The target is a 3'-5' exonuclease domain-containing protein from Didymodactylos carnosus.

Target sequence: MSAFRDGSSFEPQIVLIQISTYCKDYIKFTNEIDHHVMSTLNSITDNDNIVKIIHDCAQDIKYLRRDFNLLFTNVFDTKAGAKMLYSKSKYSFLLDKYFSIDTSELKDNYQCHDWLSRPYDRQTLLYAQLDCHFLIKIRAKLMYEI

Starting antibody Fv, with VH and VL each numbered sequentially: VH: EVQLQQSGPELVKPGASVKMSCKASGYTFTSSKIHWVKQKPGQGLEWIGYIKINKGYMKYNEKFKGKATLTSDKSSSTAYMELSSLTSEDSAVYYCARWYKYNYWGQGTLVTVSA VL: DIVMTQSPATLSVTPGDRVSLSCRASQSIFGFLHWYRQKSHESPRLLIKYGDQLESGIPSRFSGSGSGSDFTLSINSVEPEDVGVYYCQNHFTRPVTFGSGTKLEIK

The predicted pose of the binder on its target:
């Protein structure tokens, strides 16, 4: 799971949520999430039998709880896992190390991107999707080495 | 206007080394990768590796480790590739290219290995 | 290494024909597929990026489709200047790999 925030320095708000499962990737704009979808999300995030995999989870969980009342149990933070094994812990480092994917230039282009500006071109959608797509595999690789 | 200007053609003997250059000019891109690609006459394209000019950081295709050495000079915005222990299999056109954000290719450097 | 398989190897056509060129990756490349045309004695030129995005300055008769591992370049109405070799490129994982090319000829 991953989330993008607006550029507000005082009250950042989550504007995009990306979720990856074994079968499918989802990209959801927070202004388009109805109460039924949010209730379904909470039934997953608050379920101790389902592992939620997030990279650098503390701020994302904080804002998701504040803004959408999402409760999280059973979270695996891939940044924390990476710190147990390596001197580098960024998501881009893990992509490079485990899959030979170099996103550094792509990430630089999106560092200050306005995620409220739609529609997204193909490159923008792929970047957003990539931010969560490999989390399941990254956890598996980290767990094997811990 | 962005250009990748490559050094001229090289005629070299087997066993020798050759070093070629790729100079970036126009709008300056301080963190971009310069990729190197081999194309034998009448054949397809083969990726050699890349170097980031400002950092000297590089990645190689395993097939070219020990054959190709990538270096850079940040002050002149120039990337270099040296090919060592040349054989006839190294006779090719070698391109430098930038692919991310803007896609530009140099004109190619022809290397001919002949006794 | 991800193998990029292009077909056909050669395509001989008449101007005005609609053509389709195939490129298949040996595993998913996540939409990081780019198409180039190389004319005789020239450097490759990018036509389509990310499977379906037309590069600036490329005629609208060119289009791309596909995702994952199976991609198609289409030319709606071939013109004589479209002669050349077309390559697909995997730029998802290292090493960067290219297909063997499809040569487009005019009868």
């Amino acid at each position: 799971m991953s989330a993008f925030r607006d550029g507000s320095s005082f009250e950042p708000q989550i504007v995009l949520i990306q979720i990856s499962t074994y079968c499918k990737d989802y990209i959801k704009f927070t202004n388009e999430i109805d109460h039924h979808v949010m209730s379904t999300l909470n039934s997953i995030t608050d379920n101790d039998n389902i592992v939620k995999i997030i990279h650098d989870c503390a701020q994302d969980i904080k804002y998701l709880r504040r803004d959408f009342n999402l409760l999280f149990t059973n979270v695996f933070d891939t940044k924390a896992g990476a710190k147990m094994l390596y001197s580098k812990s960024k998501y881009s480092f893990l992509l490079d190390k485990y899959f030979s994917i170099d996103t550094s230039e792509l990430k630089d282009n999106y560092q200050c991107h306005d995620w409220l500006s739609r529609p997204y071109d193909r490159q923008t959608l792929l970047y957003a999707q990539l931010d969560c797509h490999f989390l399941i595999k990254i956890r598996a690789k980290l767990m094997y080495e811990i | 206007e962005v250009q990748l200007q490559q050094s001229g053609p090289e005629l070299v003997k087997p066993g020798a080394s050759v070093k070629m250059s790729c100079k970036a000019s126009g709008y300056t891109f301080t963190s971009s990768k310069i990729h190197w690609v081999k194309q034998k006459p009448g054949q397809g394209l083969e990726w050699i590796g890349y170097i980031k000019i400002n950092k000297g950081y590089m990645k190689y295709n395993e097939k070219f480790k020990g054959k190709a050495t990538l270096t850079s000079d940040k002050s002149s915005s120039t990337a270099y590739m040296e090919l060592s222990s040349l054989t006839s299999e190294d006779s090719a056109v070698y391109y430098c290219a930038r692919w991310y954000k803007y896609n530009y290719w140099g004109q190619g450097t022809l290397v001919t290995v002949s006794a | 290494d991800i193998v990029m398989t292009q077909s056909p190897a050669t395509l001989s056509v008449t101007p005005g024909d609609r053509v389709s060129l195939s490129c298949r990756a040996s595993q998913s490349i996540f939409g990081f597929l780019h198409w180039y045309r190389q004319k005789s004695h020239e450097s490759p030129r990018l036509l389509i990026k990310y499977g379906d995005q037309l590069e600036s300055g490329i005629p609208s008769r060119f289009s791309g489709s596909g995702s994952g591992s199976d991609f198609t370049l289409s030319i709606n109405s071939v013109e004589p200047e479209d002669v050349g070799v077309y390559y697909c490129q995997n730029h998802f994982t290292r090493p960067v790999t290219f297909g063997s090319g499809t040569k487009l000829e005019i009868k």

Every structure and binding outcome here is a computer prediction rather than a measurement.

The first trial changes VH Tyr100 to Arg in CDR-H3, where the tyrosine rests against target Glu105 and Asn109. With this substitution, the antibody is predicted to bind worse. Arginine forms a salt bridge with target Asp108 but leaves Asn109, and other contacts slip, so the charge pair probably cannot replace the ring. The starting design remains the baseline.

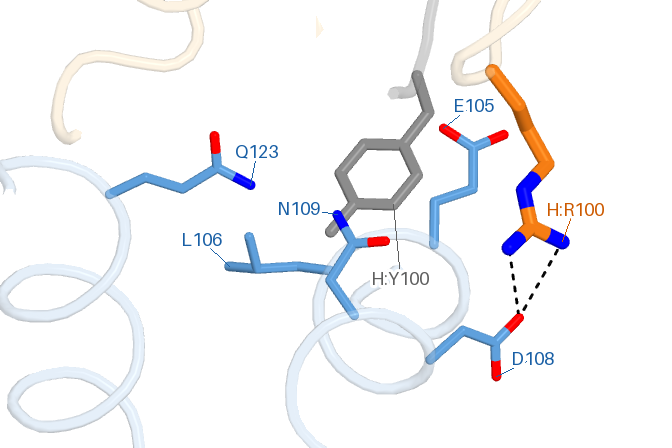
VH Tyr100 (gray) to Arg (orange), with target residues including Glu105, Asp108 and Asn109 in blue. Only one of the repeated predictions is pictured each time, with dashes for its possible hydrogen bonds; the text goes by what most predictions agree on, which may be fewer bonds.

Trial 2 pairs VH Tyr100 to Arg with VL Phe30 to Ile, replacing a CDR-L1 ring that touches target Gln129, Leu130 and His133. The computed verdict on binding: steady, so the baseline stays. Arginine again finds target Asp108, while isoleucine meets target Leu126 and His133. Since arginine alone hurts, the smaller hydrophobic side chain seems to compensate.

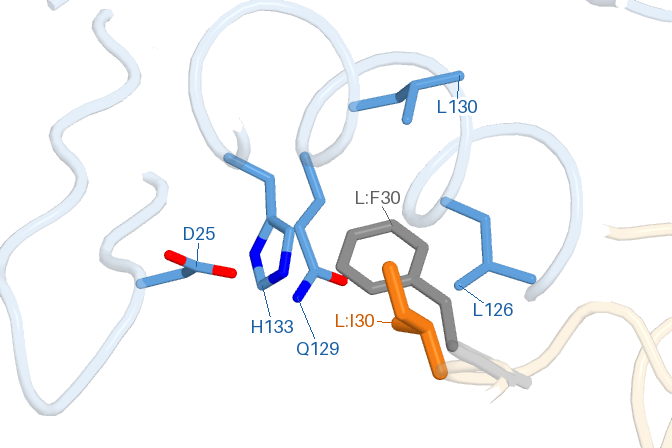
VL Phe30 to Ile, near target Leu126, Gln129, Leu130 and His133.

Trial 3 combines VH Ser32 to Thr and Tyr50 to Leu with VL Phe30 to Leu and Gly31 to Phe. VH Tyr50, in CDR-H2, hydrogen-bonds to target Asp102, whereas the serine and glycine only graze the target. Estimated affinity is lower than the baseline's. The Asp102 bond disappears, VL Phe31 presses against target Leu106, Gln123 and Leu126, and the antibody shifts position. Added bulk may drive that shift, though no substitution is isolated.

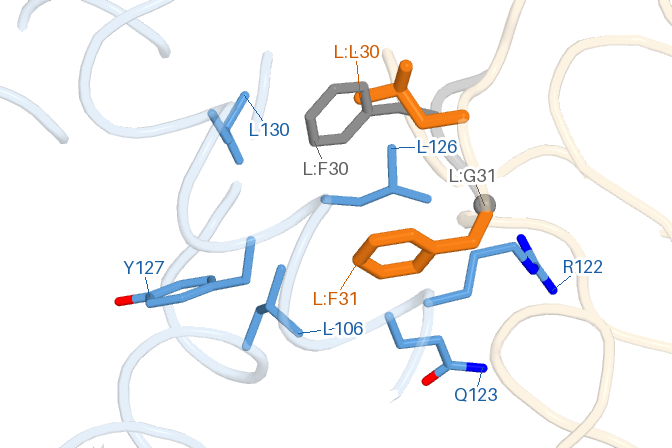
VL Gly31 to Phe and Phe30 to Leu near target Leu106, Gln123, Leu126 and Leu130, with the old binder overlaid on the new pose.

Trial 4 changes VH Lys33 to Asp in CDR-H1. The lysine forms a salt bridge with target Asp102 and a backbone hydrogen bond to Glu105. Given this charge reversal, the antibody is expected to bind better, and it becomes the baseline. Aspartate keeps the backbone bond, and neighboring VH Ser32 gains a hydrogen bond to Glu105. Placing acid beside acid should be unfavorable, so perhaps the shorter side chain lets the loop settle better.

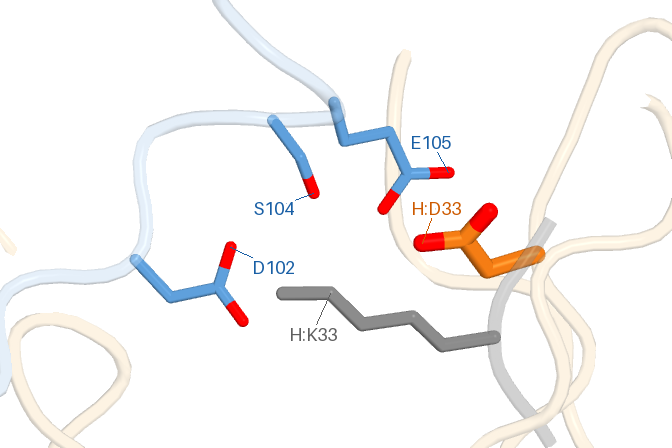
VH Lys33 to Asp, near target Asp102, Ser104 and Glu105.

Trial 5 takes VH Tyr50 to Arg, removing a ring that now both touches and hydrogen-bonds to target Asp102. Predicted binding holds steady, and the baseline keeps tyrosine. Arginine makes a salt bridge to Asp102 while VL Arg94 loses its own, which suggests an even trade.

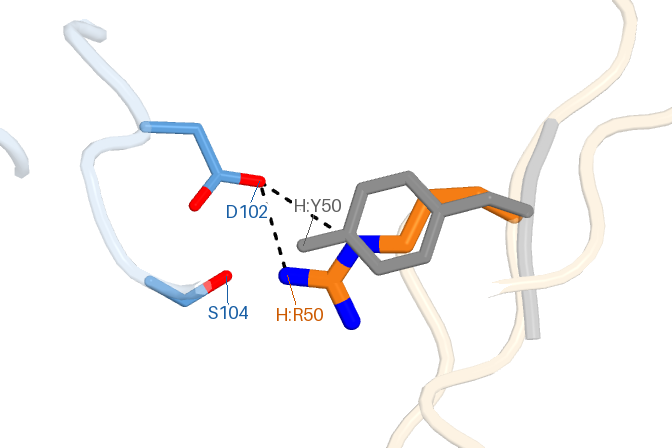
VH Tyr50 to Arg, near target Asp102 and Ser104.

Trial 6 changes VL Gly31 to Asn, where CDR-L1 just brushes target Leu126. Modelled affinity falls below the baseline's. Asparagine hydrogen-bonds to target Gln123, but VH Ser32 and Asp33 lose their hold on target Glu105. A side chain here may disturb the fit across the interface.

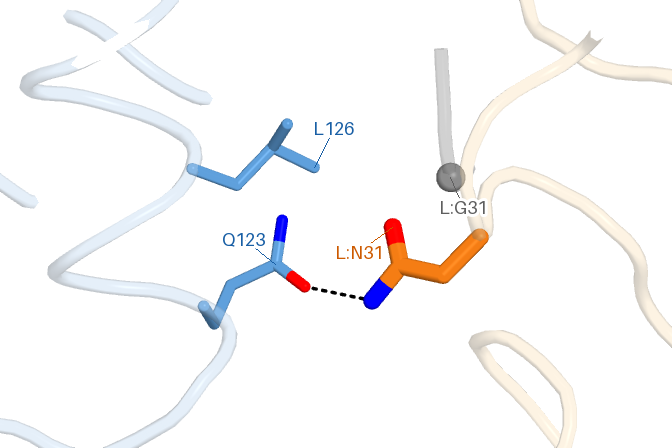
VL Gly31 to Asn, near target Gln123 and Leu126.

Trial 7 combines VH Tyr100 to Phe with VL Phe30 to Leu. In the baseline, the tyrosine hydrogen-bonds to target Asn109 and Gln123, and VL Phe30 lies along the target helix from Leu126 to His133. With both substitutions, the antibody is predicted to bind better, and both carry forward. VH Phe100 loses those hydrogen bonds but still covers target Glu105, Leu106 and Asn109, while VL Leu30 retains only His133. The hydroxyl looks dispensable, but these sparser contacts do not explain the gain.

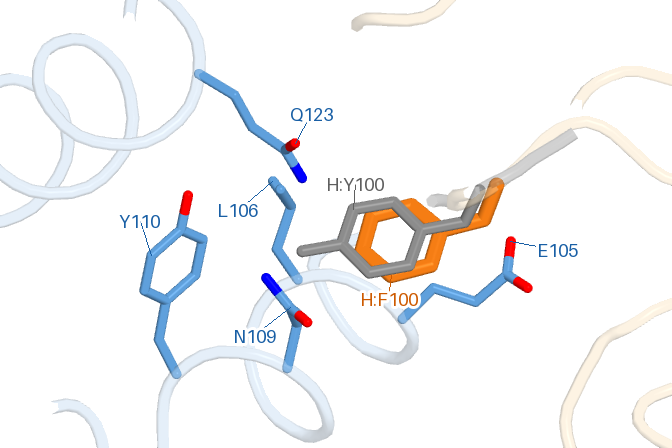
VH Tyr100 to Phe, near target Glu105, Leu106, Asn109 and Gln123.

Trial 8 makes VH Ile53 to Pro and Asn54 to Ser in CDR-H2, VH Asn103 to Tyr in CDR-H3, and VL His91 to Arg in CDR-L3. Of the old residues, only Asn54 even grazes the target, at Asp108. The computed verdict: improved binding, and the whole set joins the baseline. VL Arg91 forms a salt bridge with target Glu105, while the other new residues make no lasting contact. A positive charge plausibly suits this acidic spot, though the credit belongs to the group.

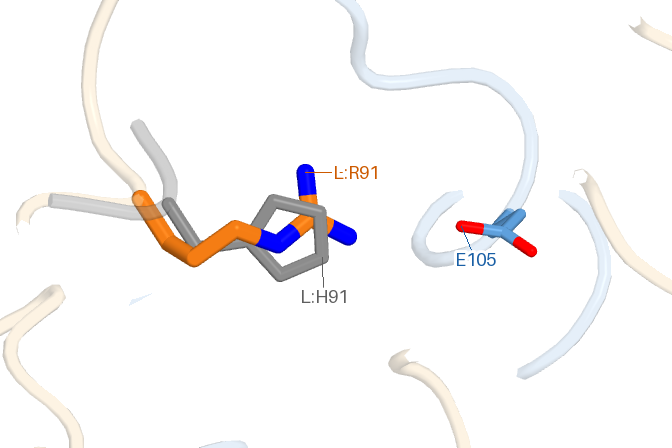
VL His91 to Arg, beside target Glu105.

Trial 9 changes VL Arg94 to Lys in CDR-L3. The arginine pairs with target Asp96 and lies against Ser100, sharing a backbone hydrogen bond with it. Affinity is estimated to be lower than the baseline's. Lysine keeps the backbone bond and touches target Asp102, but loses the Asp96 salt bridge. Arginine's reach and broad charged tip probably matter beyond charge alone.

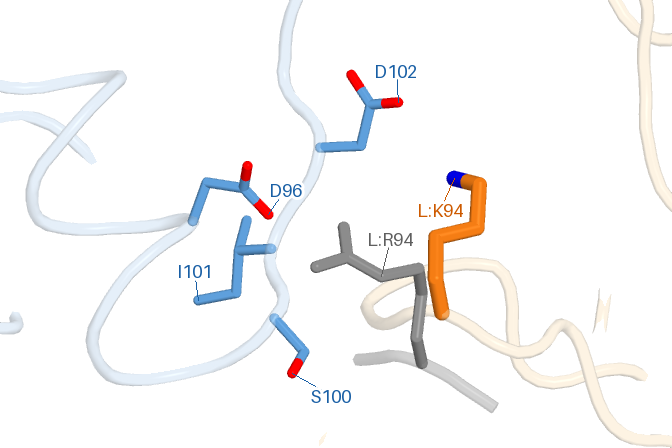
VL Arg94 to Lys, near target Asp96, Ser100 and Asp102.

Trial 10 combines VH Tyr50 to Ser with VL Tyr50 to Phe, Gln53 to Pro and Phe92 to Asp. VH Tyr50 bonds to target Asp102, VL Tyr50 and Gln53 in CDR-L2 grip target Arg122 and Gln123, and VL Phe92 covers target Ile101, Leu130 and Phe134. So altered, the antibody is expected to bind far worse. Serine and proline lose contact, VL Phe50 keeps only Arg122, and aspartate hardly reaches the target. Lost hydrogen bonds and a charge facing a greasy patch could both contribute.

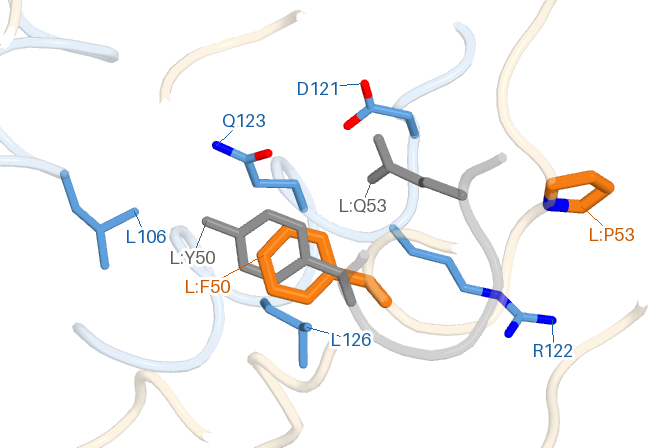
VL Tyr50 to Phe and Gln53 to Pro, near target Asp121, Arg122, Gln123 and Leu126.

Trial 11 changes VH Trp99 to Phe, at a CDR-H3 position with no stable target contact. The predicted verdict is steady binding, and the baseline stands. Phenylalanine also stays clear of the target, which may be why either ring serves.

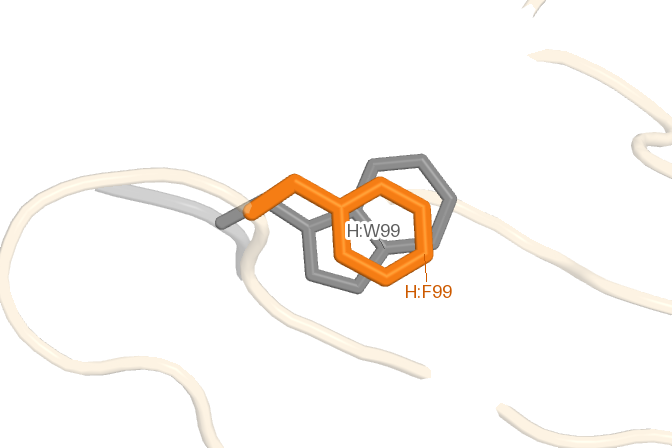
VH Trp99 to Phe, with no target residue close enough to draw.

Trial 12 pairs VH Tyr50 to Lys with VL Arg94 to Leu, replacing partners of target Asp102 and Asp96, respectively. Estimated affinity drops below the baseline's. Lysine forms a salt bridge with Asp102, and leucine keeps the backbone bond to target Ser100 but cannot pair with Asp96. That loss echoes trial 9 and is a likely cause, although neither substitution is tested alone.

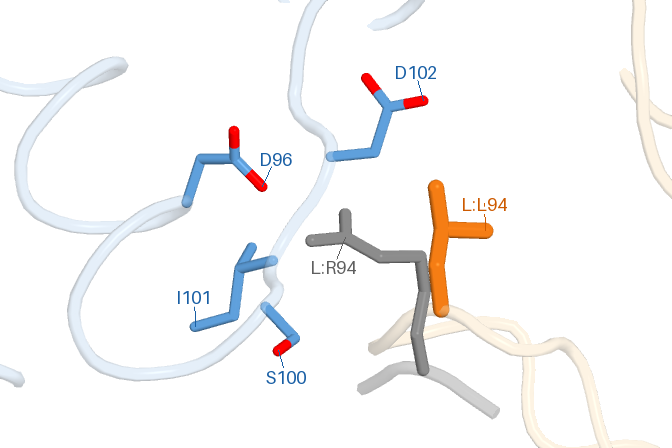
VL Arg94 to Leu, near target Asp96, Ser100 and Asp102.

Trial 13 changes VH Lys52 to Asn in CDR-H2, where lysine pairs with target Asp102 and hydrogen-bonds to Ser104. With asparagine, the antibody is predicted to bind about as well, so the baseline is unchanged. Asparagine makes no lasting contact, but VL Arg94 picks up a salt bridge to Asp102, perhaps covering the loss.

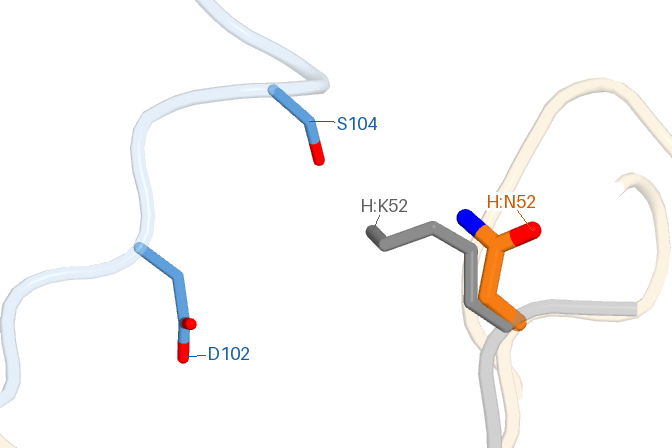
VH Lys52 to Asn, near target Asp102 and Ser104.

Trial 14 combines VH Tyr57 to Gly with VH Phe100 to Met. The CDR-H2 tyrosine skims target Asp96, and the phenylalanine sits against target Glu105, Leu106 and Asn109. The computed verdict: worsened binding. Glycine makes no contact, and methionine keeps only Glu105. As in trial 1, a flat ring seems to fit position 100 better than a flexible chain, though the glycine could also contribute.

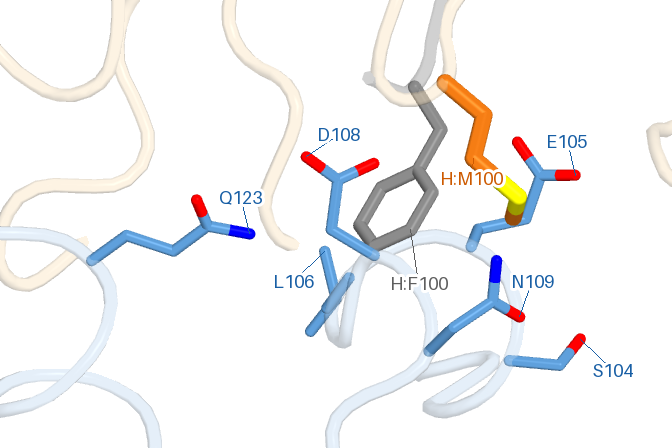
VH Phe100 to Met, near target Glu105, Leu106 and Asn109.

Trial 15 joins VH Lys52 to His with VL Gly31 to Arg, Tyr50 to Phe and Asp52 to Pro. The lysine pairs with target Asp102, the glycine brushes target Arg122, and the tyrosine and aspartate bond to target Gln123 and Arg122. Modelled affinity is far below the baseline's. Histidine loses contact, phenylalanine drops the Gln123 hydrogen bond, and target Arg122 loses its salt bridge while gaining VL Arg31 as a neighbor. Repulsion there may compound the other losses.

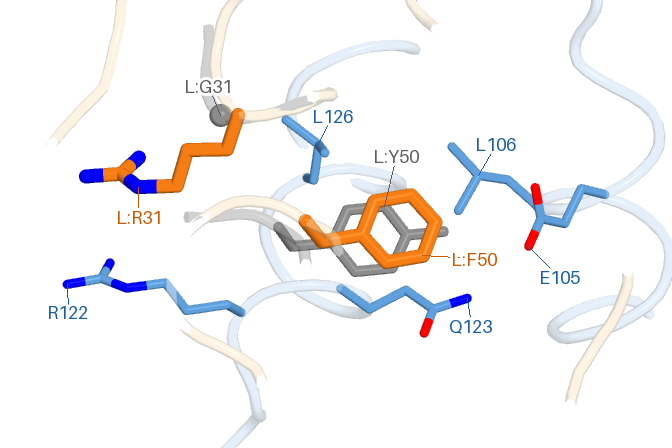
VL Tyr50 to Phe and Gly31 to Arg, near target Leu106, Arg122, Gln123 and Leu126.

Trial 16 changes VL Phe92 to Leu, where CDR-L3 covers target Ile101, Leu130 and Phe134. Given leucine, the antibody is expected to bind much the same, and the baseline keeps phenylalanine. Leucine touches only Ile101, suggesting that a smaller hydrophobic contact is enough.

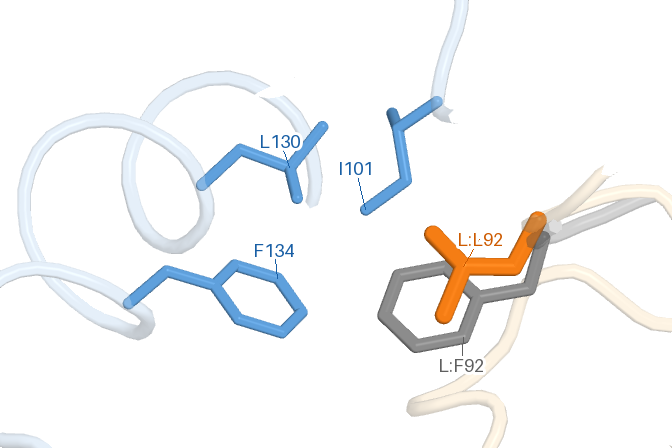
VL Phe92 to Leu, near target Ile101, Leu130 and Phe134.

The best design is the one from trial 8, predicted to bind far better than the start, with a confidently modelled interface. It carries VH Lys33 to Asp, Ile53 to Pro, Asn54 to Ser, Tyr100 to Phe and Asn103 to Tyr, plus VL Phe30 to Leu and His91 to Arg.

Final sequence: VH: EVQLQQSGPELVKPGASVKMSCKASGYTFTSSDIHWVKQKPGQGLEWIGYIKPSKGYMKYNEKFKGKATLTSDKSSSTAYMELSSLTSEDSAVYYCARWFKYYYWGQGTLVTVSA VL: DIVMTQSPATLSVTPGDRVSLSCRASQSILGFLHWYRQKSHESPRLLIKYGDQLESGIPSRFSGSGSGSDFTLSINSVEPEDVGVYYCQNRFTRPVTFGSGTKLEIK

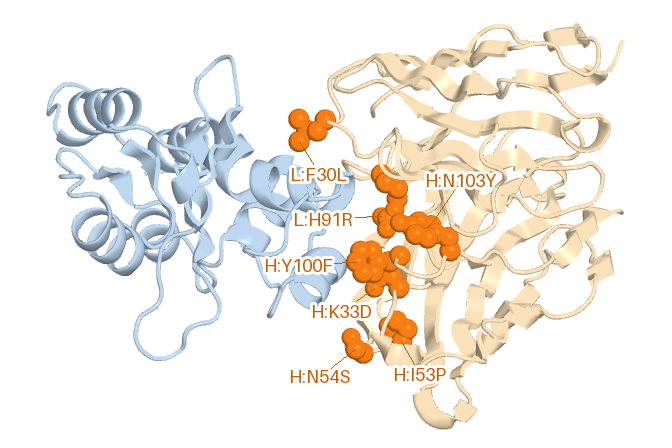
The final complex, with the target pale blue, the binder pale orange and side chains changed from the start as orange spheres.

Along the target's acidic stretch, the predictions favor arginine at VL 94 to reach Asp96, and a hydrogen-bonding or positive side chain at VH 50 for Asp102. Around target Glu105, they favor aspartate over lysine at VH 33 and, less certainly, arginine at VL 91. An aromatic ring at VH 100 suits target Glu105, Leu106 and Asn109.

Against the target surface formed by Ile101, Leu130, His133 and Phe134, the favored designs place hydrophobic residues at VL 30 and 92, and these need not be aromatic. They also keep VL Phe32 against target Leu106 and Leu126, and the polar set of VL Tyr50, Asp52 and Gln53 around target Arg122 and Gln123.

The predictions discourage replacing VL Gly31, VL Arg94 or the ring at VH 100. On the evidence of combined substitutions only, they also disfavor stripping CDR-L2 of its polar groups or putting an acid at VL 92. A new salt bridge or hydrogen bond seems to offer little when it costs contacts elsewhere.